Student: The target is an archaeal nucleotidyltransferase family protein: MFYEAVFKEFNEKGIEYLVVGGIAANLHGVPRATADLDLAVAIKEENLKKIVSVMRDLGFQPRLPVEIEDFASLENLEMWHREKNMQVFTFWNPKTPYSEIDIFIHNPIDFNELNRSREMIDAGDLSIPIVSLDCLIELKTLSDREQDRSDIAALEKIRKLRGGND

The starting minibinder is: MTEEQKEKLAKLILKYIIKTIRKAFIYQLRIQDEAETEEDFEELIEEYREENEYDWEEFLEEAREILR

Predicted structure:
Amino acid sequence: MFYEAVFKEFNEKGIEYLVVGGIAANLHGVPRATADLDLAVAIKEENLKKIVSVMRDLGFQPRLPVEIEDFASLENLEMWHREKNMQVFTFWNPKTPYSEIDIFIHNPIDFNELNRSREMIDAGDLSIPIVSLDCLIELKTLSDREQDRSDIAALEKIRKLRGGND
Amino acid sequence: MTEEQKEKLAKLILKYIIKTIRKAFIYQLRIQDEAETEEDFEELIEEYREENEYDWEEFLEEAREILR
């Protein structure tokens, strides 16, 4: 898993992103194995272009048979979401074949709202932004997948124990 | 234990578990990207172990205060 370089480059380039999904659930206390990195990002052309540049430089490729630059087109993301019912765009790296990165192409909750309440996980000179516990529960509720229901139950118990219920 | 003590201890245990999980995540990243030699790997593992020992001692101290 080679996610440290992704986090360092995203931070250095000022890319607006948040860790969501299973890794975020684990980092909030859900004890389960997690495989893929899931990200919410600011869906604006400037941010998407920076993401494409970093992903290309690190050797990531789209899983879909499209050009990597196609990800930086707001029109493409809207079309993929509307016409193909696509929720995430997946990057993978042939040098690290177990490292998939899924990025929302449509944020179920406004990115500025997600970002405002984010938590930072710091490790030396590396800082990793994760979605808040409350926002993570809301995101998983909107997705309505079987794994998300298990995560929601665990996250709700964690939230109640922390005293952060609203 | 009183109900107040039980609640405080449960919160402390959760805090410790979350801290431990986050540390494991960070050191997994550092080992994969920073450890080029066996010496690099051993140094990071020792650092990780020392961080865990410090956090465990802090947890025990806080637990003693709750249970006094």
């Amino acid at each position: 898993m080679f996610y440290e370089a992704v986090f360092k480059e995203f931070n250095e380039k000022g890319i607006e992103y948040l860790v969501v999904g299973g890794i975020a659930a684990n980092l909030h206390g859900v004890p389960r194995a997690t495989a893929d990195l899931d990200l919410a990002v600011a869906i604006k052309e400037e941010n998407l272009k920076k993401i494409v540049s970093v992903m290309r430089d690190l050797g990531f490729q789209p899983r879909l048979p499209v050009e990597i630059e196609d990800f930086a087109s707001l029109e493409n993301l809207e079309m993929w979401h509307r016409e193909k019912n696509m929720q995430v765009f997946t990057f993978w790296n042939p040098k690290t074949p177990y490292s998939e990165i899924d990025i929302f192409i449509h944020n179920p909750i406004d990115f500025n709202e997600l970002n405002r309440s984010r938590e930072m996980i710091d490790a030396g000179d590396l800082s990793i932004p994760i979605v808040s516990l409350d926002c993570l529960i809301e995101l998983k509720t909107l997705s309505d997948r079987e794994q998300d229901r298990s995560d929601i139950a665990a996250l709700e118990k964690i939230r109640k124990l922390r005293g952060g219920n609203d | 234990m009183t109900e107040e003590q039980k609640e405080k201890l449960a919160k402390l245990i959760l805090k410790y578990i979350i801290k431990t999980i986050r540390k494991a995540f960070i050191y997994q990243l550092r080992i994969q990207d920073e450890a080029e030699t066996e010496e690099d790997f051993e140094e990071l593992i020792e650092e990780y172990r020392e961080e865990n020992e410090y956090d465990w001692e802090e947890f025990l101290e806080e637990a003693r205060e709750i249970l006094r």

Tutor: All the structures and binding outcomes here are computed rather than measured.

Student: Binder Phe25 rests against target Ile23, Leu27 and Ile128. Should Phe25Leu be avoided?

Tutor: Yes, predicted binding drops sharply against the starting design, which remains the incumbent. The variant cannot be placed reliably on the target. Leucine is still hydrophobic, but probably too small to fill the space the ring occupies.

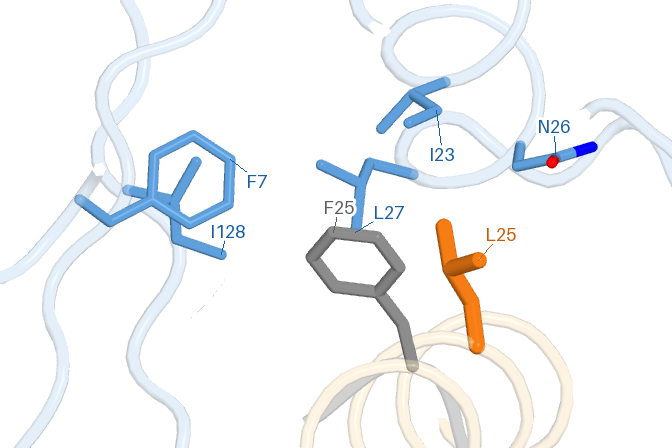
Phe25Leu near target Ile23, Leu27 and Ile128, with the old side chain gray, the new one orange and target residues blue. Throughout, dashed lines are the polar contacts of just the one model drawn; the description keeps to bonds found in a majority of the models.

Student: Binder Arg22 forms a salt bridge with target Glu119, touches Leu27 and Ile121, and hydrogen-bonds to the Leu27 backbone. Consider Arg22Lys. Does it raise, lower or preserve binding?

Tutor: It lowers predicted binding greatly, leaving no trustworthy arrangement. Lysine keeps the charge, so the site likely also depends on arginine's reach and its several hydrogen-bond donors.

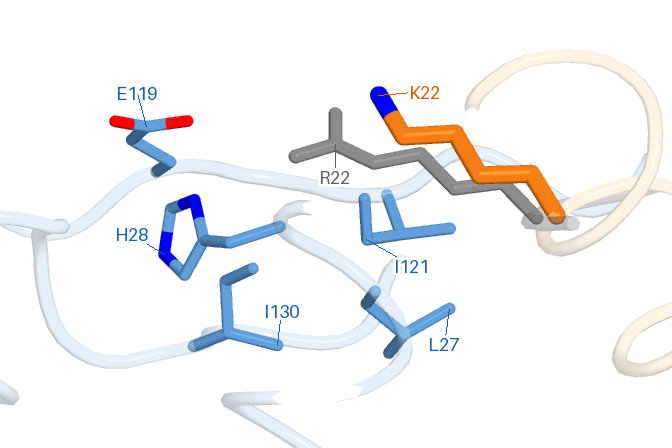
Arg22Lys beside target Leu27, Glu119 and Ile121.

Student: Binder Leu29 lies against target Tyr3 and Phe7. For Leu29Gly, which way does binding move, if at all?

Tutor: Downward: modelled binding deteriorates badly, and the binder's position becomes uncertain. Glycine removes the side chain that meets those rings and may also loosen the helix.

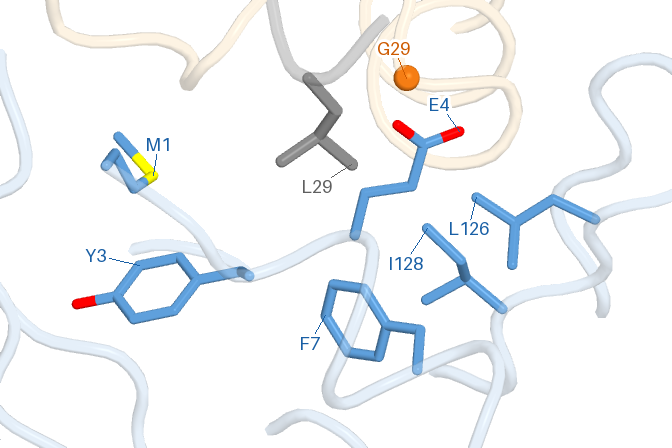
Leu29Gly, overlaid on the incumbent's pose, near target Tyr3 and Phe7.

Student: Binder Leu14 contacts target Ile158, Leu161 and Arg162, while binder Arg22 pairs with target Glu119. Should Leu14Met+Arg22Ile be avoided?

Tutor: Yes, computed binding falls steeply, with no dependable docking. Isoleucine cannot make arginine's polar contacts, a plausible cause, though the methionine may contribute.

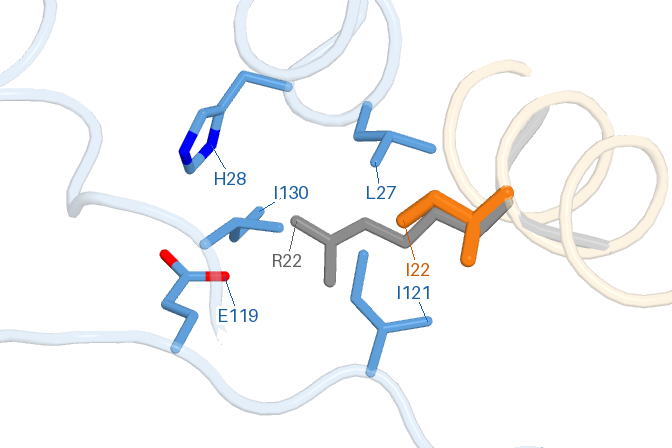
Arg22Ile, overlaid on the incumbent's pose, near target Leu27, Glu119 and Ile121.

Student: Consider Ile21Gln+Arg22Met+Glu34Arg. Binder Ile21 touches target Asn26 and Gly29, binder Arg22 holds its salt bridge, and binder Glu34 sits near the like-charged target Glu4. Is binding raised, lowered or preserved?

Tutor: It is much lower in the prediction, and the complex is poorly defined. Any relief of repulsion at position 34 may be outweighed by losing the salt bridge, but the effects cannot be separated.

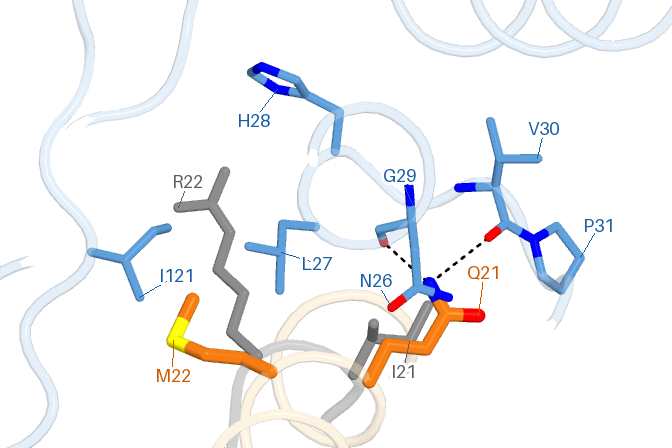
Arg22Met and Ile21Gln near target Asn26, Leu27, Gly29 and Ile121.

Student: Binder Ile26 leans on target Ile121 and Ala123. For Ile26Val, what is the direction of any change?

Tutor: Upward: predicted binding improves, and this variant becomes the incumbent. Val26 keeps only the Ala123 contact. Binder Phe25 trades target Ile23 for Ile121, binder Ile21 gains target Leu27, and binder Leu29 gains target Glu4, which is no longer close to binder Glu34. The smaller side chain perhaps lets the helix settle more comfortably.

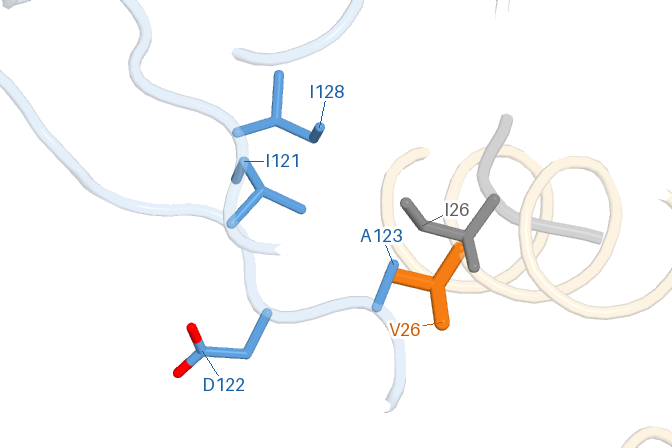
Ile26Val beside target Ile121 and Ala123.

Student: Binder Phe25 now contacts target Met1, Leu27, Ile121 and Ile128. Binder Asp33 touches target Glu4 and forms a salt bridge with Lys8, and binder Glu34 grazes target Gly124 and Asp125. Should Phe25Lys+Asp33Asn+Glu34Val be avoided?

Tutor: Yes, expected binding drops far below the incumbent's, with no credible placement. A charge in the ring's hydrophobic site is the likeliest cause, although it is not tested alone.

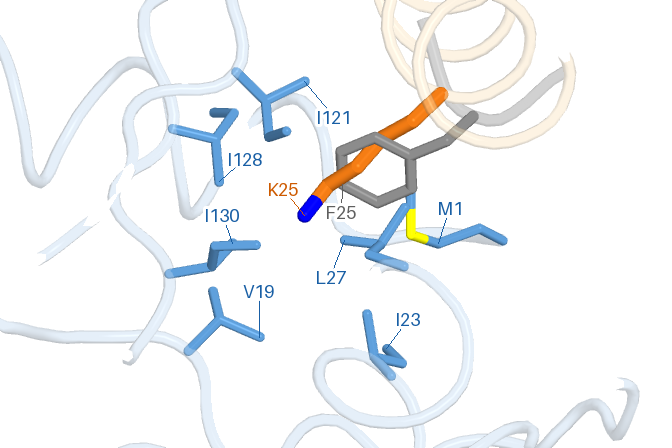
Phe25Lys, overlaid on the incumbent's pose, among target Leu27, Ile121 and Ile128.

Student: Consider Leu14Pro+Asp33Arg. Binder Leu14 meets the target helix around Leu161, and binder Asp33 pairs with target Lys8. Does this raise, lower or preserve binding?

Tutor: It lowers modelled binding severely, and the new contacts cannot be read reliably. Proline probably disrupts the binder's first helix, and arginine could repel target Lys8.

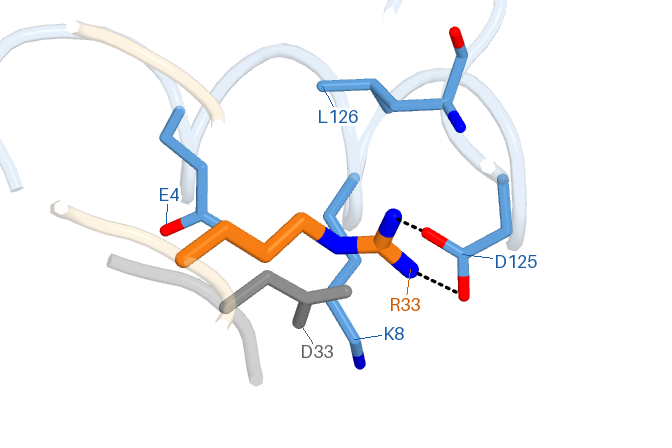
Asp33Arg near target Glu4 and Lys8.

Student: Binder Ile18 touches target His28, binder Arg22 pairs with target Glu119, and binder Leu29 contacts target Met1, Glu4, Phe7, Ala123 and Ile128. Which way, if any, does Ile18Lys+Arg22Gln+Leu29Ile move binding?

Tutor: Downward, by a wide predicted margin, and no clear binding mode emerges. Charging a hydrophobic contact, removing the salt bridge and changing the branching at position 29 could each contribute.

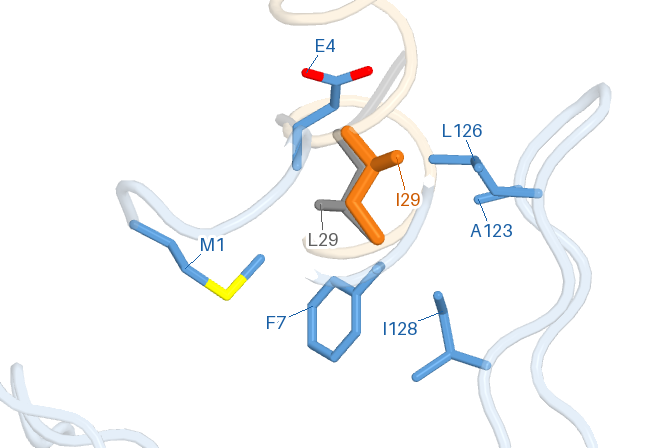
Leu29Ile, overlaid on the incumbent's pose, near target Phe7, Ala123 and Ile128.

Student: Binder Gln28 rests on target Met1, and binder Arg30 on target Ala123 and Gly124. Should Gln28Glu+Arg30Phe be avoided?

Tutor: Yes, computed binding drops heavily and the docking is uncertain. The old contacts do not clearly explain it, though a more negative binder may be a poor match for nearby acidic residues such as target Asp122.

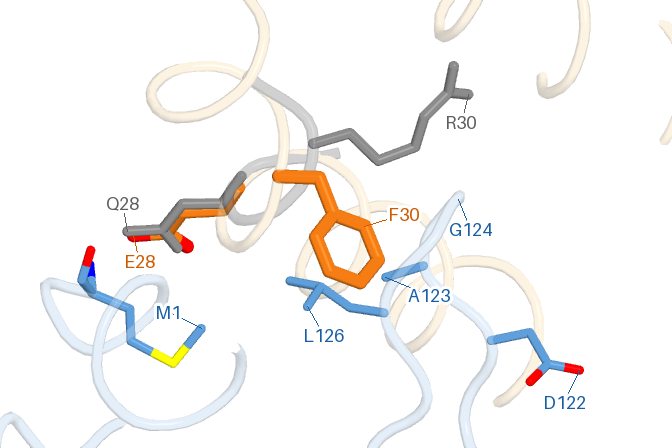
Arg30Phe and Gln28Glu, overlaid on the incumbent's pose, near target Met1, Ala123 and Gly124.

Student: Consider Leu29Arg+Arg30Leu+Asp33Asn. The old residues' target partners include Phe7, Ala123 and Lys8, respectively. Is binding raised, lowered or preserved?

Tutor: It is predicted to be far lower, with no settled position on the target. Arginine at position 29 would bring charge into a largely hydrophobic patch. That fits the earlier loss with glycine, but the other substitutions may matter too.

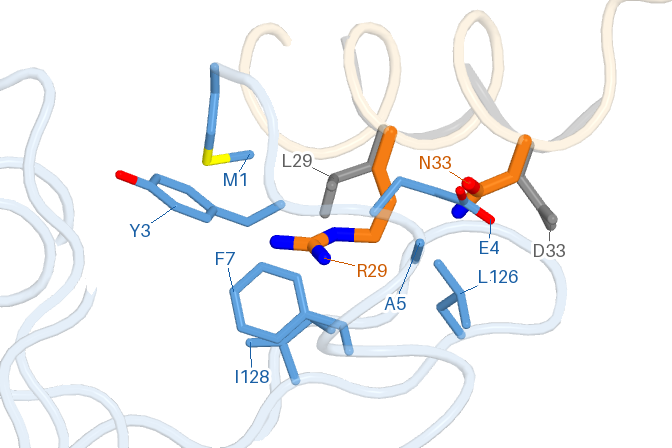
Leu29Arg and Asp33Asn, overlaid on the incumbent's pose, near target Tyr3, Glu4 and Phe7.

Student: Binder Ala10 touches target Leu161, while Arg64, on the binder's second helix, makes no consistent target contact. For Ala10Glu+Arg64Lys, what is the direction of any change?

Tutor: Upward: modelled binding improves, and both substitutions join Val26 in the incumbent. Glu10 only brushes target Leu161 and Lys64 finds no regular partner on the target, so the contacts do not explain the gain.

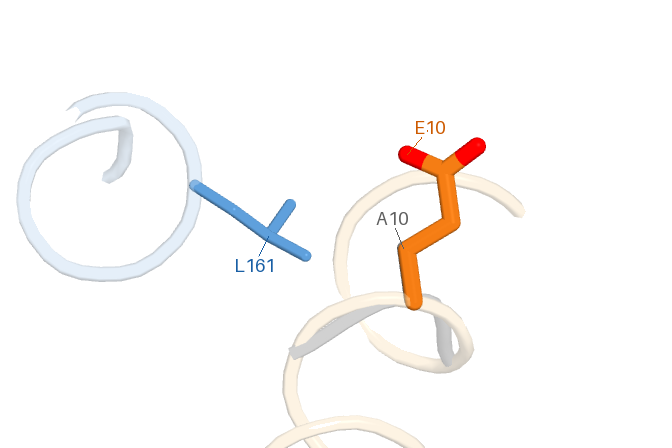
Ala10Glu beside target Leu161.

Student: Binder Glu10 skims target Leu161, binder Ile21 contacts target Asn26, Leu27 and Gly29, and binder Asp33 meets target Glu4 and Lys8. Should Glu10Leu+Ile21Val+Asp33Pro be avoided?

Tutor: Yes, predicted binding drops a long way, and the geometry is unreliable. Proline may distort the helix and valine may fall short of the target surface, but neither is isolated here.

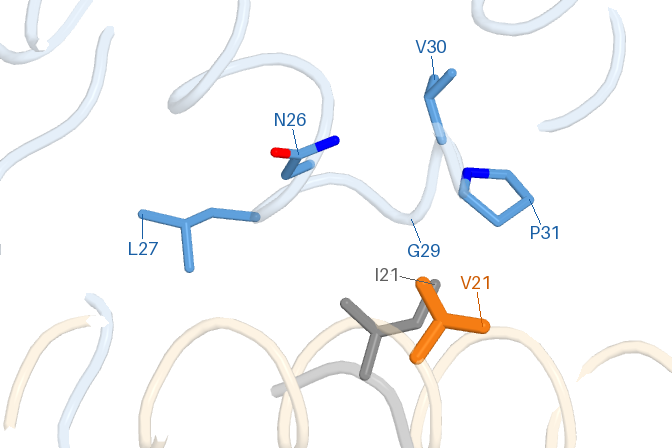
Ile21Val near target Asn26, Leu27 and Gly29.

Student: Consider Leu14Ile+Ile21Asn+Asp33Ala. Binder Leu14 contacts target Ile158, Leu161 and Arg162, and binder Ile21 and Asp33 have the partners just described. Does it raise, lower or preserve binding?

Tutor: It raises computed binding, and all three substitutions enter the incumbent. Ile14 keeps target Ile158 and Leu161 but loses Arg162. Asn21 hydrogen-bonds to the backbone of target Asn26 and Val30. Ala33 gives up the salt bridge but still touches target Glu4, now without a like charge.

Elsewhere, binder Ile17 reaches target Gly29, binder Phe25 regains target Ile23, and binder Gln32 hydrogen-bonds to the target Glu4 backbone, while binder Arg30 leaves target Ala123. New hydrogen bonds and less repulsion plausibly help, though no single substitution can take the credit.

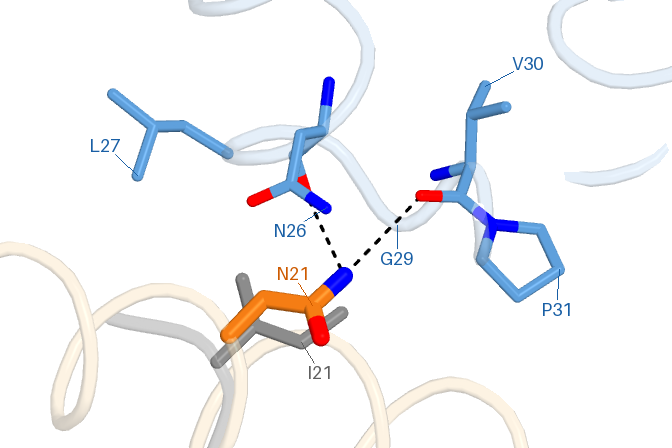
Ile21Asn near target Asn26, Gly29 and Val30.

Student: Binder Lys11 touches target Leu161 and hydrogen-bonds to Asn165, binder Asn21 makes those backbone bonds, and binder Ala33 touches target Glu4. For Lys11Pro+Asn21Gly+Ala33Val, which way does binding move, if at all?

Tutor: Downward: expected binding deteriorates greatly, without a convincing complex. Glycine cannot make asparagine's side-chain hydrogen bonds, and all three new residues could weaken the helix.

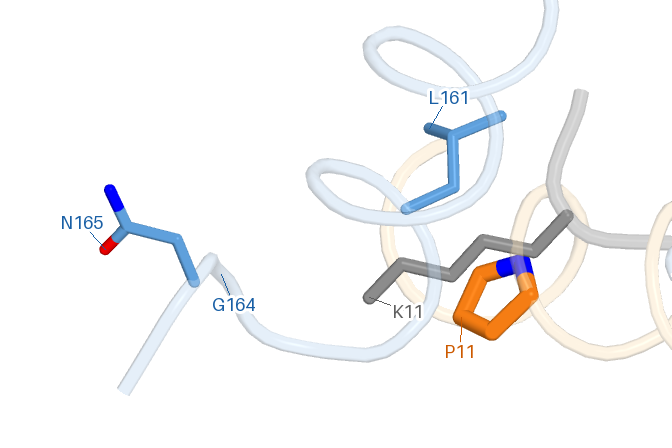
Lys11Pro near target Leu161, Gly164 and Asn165.

Student: Binder Ile18 lies on target His28, and binder Phe25 sits among target Phe7, Ile23, Leu27, Ile121 and Ile128. Should Ile18Leu+Phe25Trp be avoided?

Tutor: Yes, predicted binding drops sharply, and the binder's placement is in doubt. Tryptophan may be too large where leucine seems too small, although Ile18Leu could share the blame.

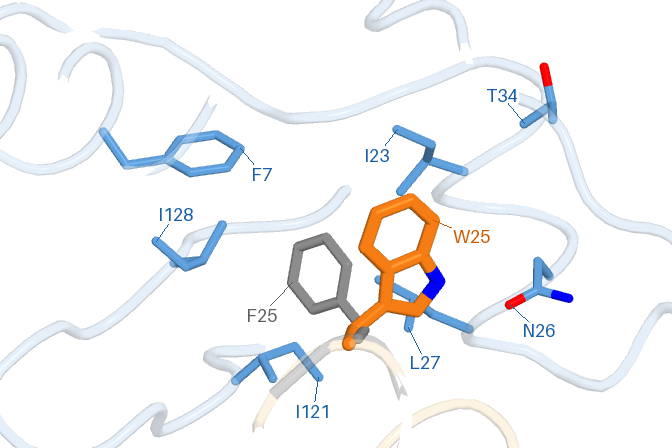
Phe25Trp, overlaid on the incumbent's pose, among target Phe7, Ile23, Leu27, Ile121 and Ile128.

Student: Which design is best overall?

Tutor: The incumbent, carrying Ala10Glu+Leu14Ile+Ile21Asn+Ile26Val+Asp33Ala+Arg64Lys. Its interface is modelled with confidence, and it is predicted to bind far better than the starting design. Its sequence is: MTEEQKEKLEKLIIKYIIKTNRKAFVYQLRIQAEAETEEDFEELIEEYREENEYDWEEFLEEAKEILR

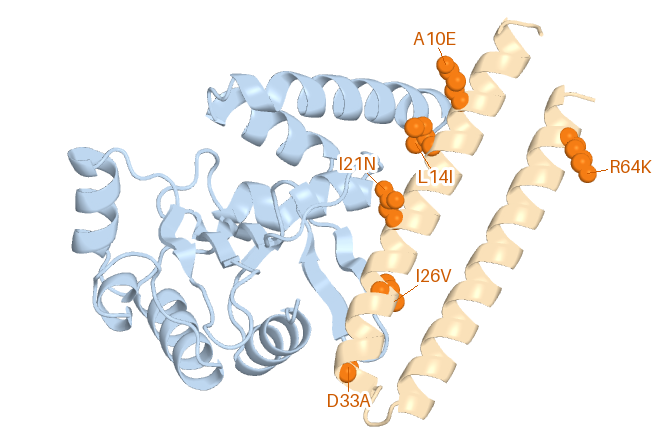
The final complex, with the target pale blue, the binder pale orange and side chains that differ from the start as orange spheres.

Student: What does this target want from a binder?

Tutor: The predictions favor one long helix with a closely fitted hydrophobic face. At its center, binder Phe25 fills the site around target Leu27 and Ile128, binder Leu29 covers target Phe7, and binder Arg22 engages target Glu119 and the Leu27 backbone. These three have the clearest support, since a single substitution at each is very costly. At binder position 26, valine is preferred to isoleucine against target Ala123.

The evidence for the rest comes from combined substitutions and modelled contacts. The favored design sets hydrophobic Ile14, Ile17 and Ile18 against target Leu161, Gly29 and His28, respectively. Its Asn21 and Gln32 hydrogen-bond to the target backbone, its Lys11 reaches target Asn165, and its small, neutral Ala33 sits beside target Glu4.

The predictions argue against shrinking binder positions 25 or 29, or replacing Arg22, even with lysine. Less directly, they also disfavor charge at 25 or 29, extra bulk at 25, and proline in the contact helix.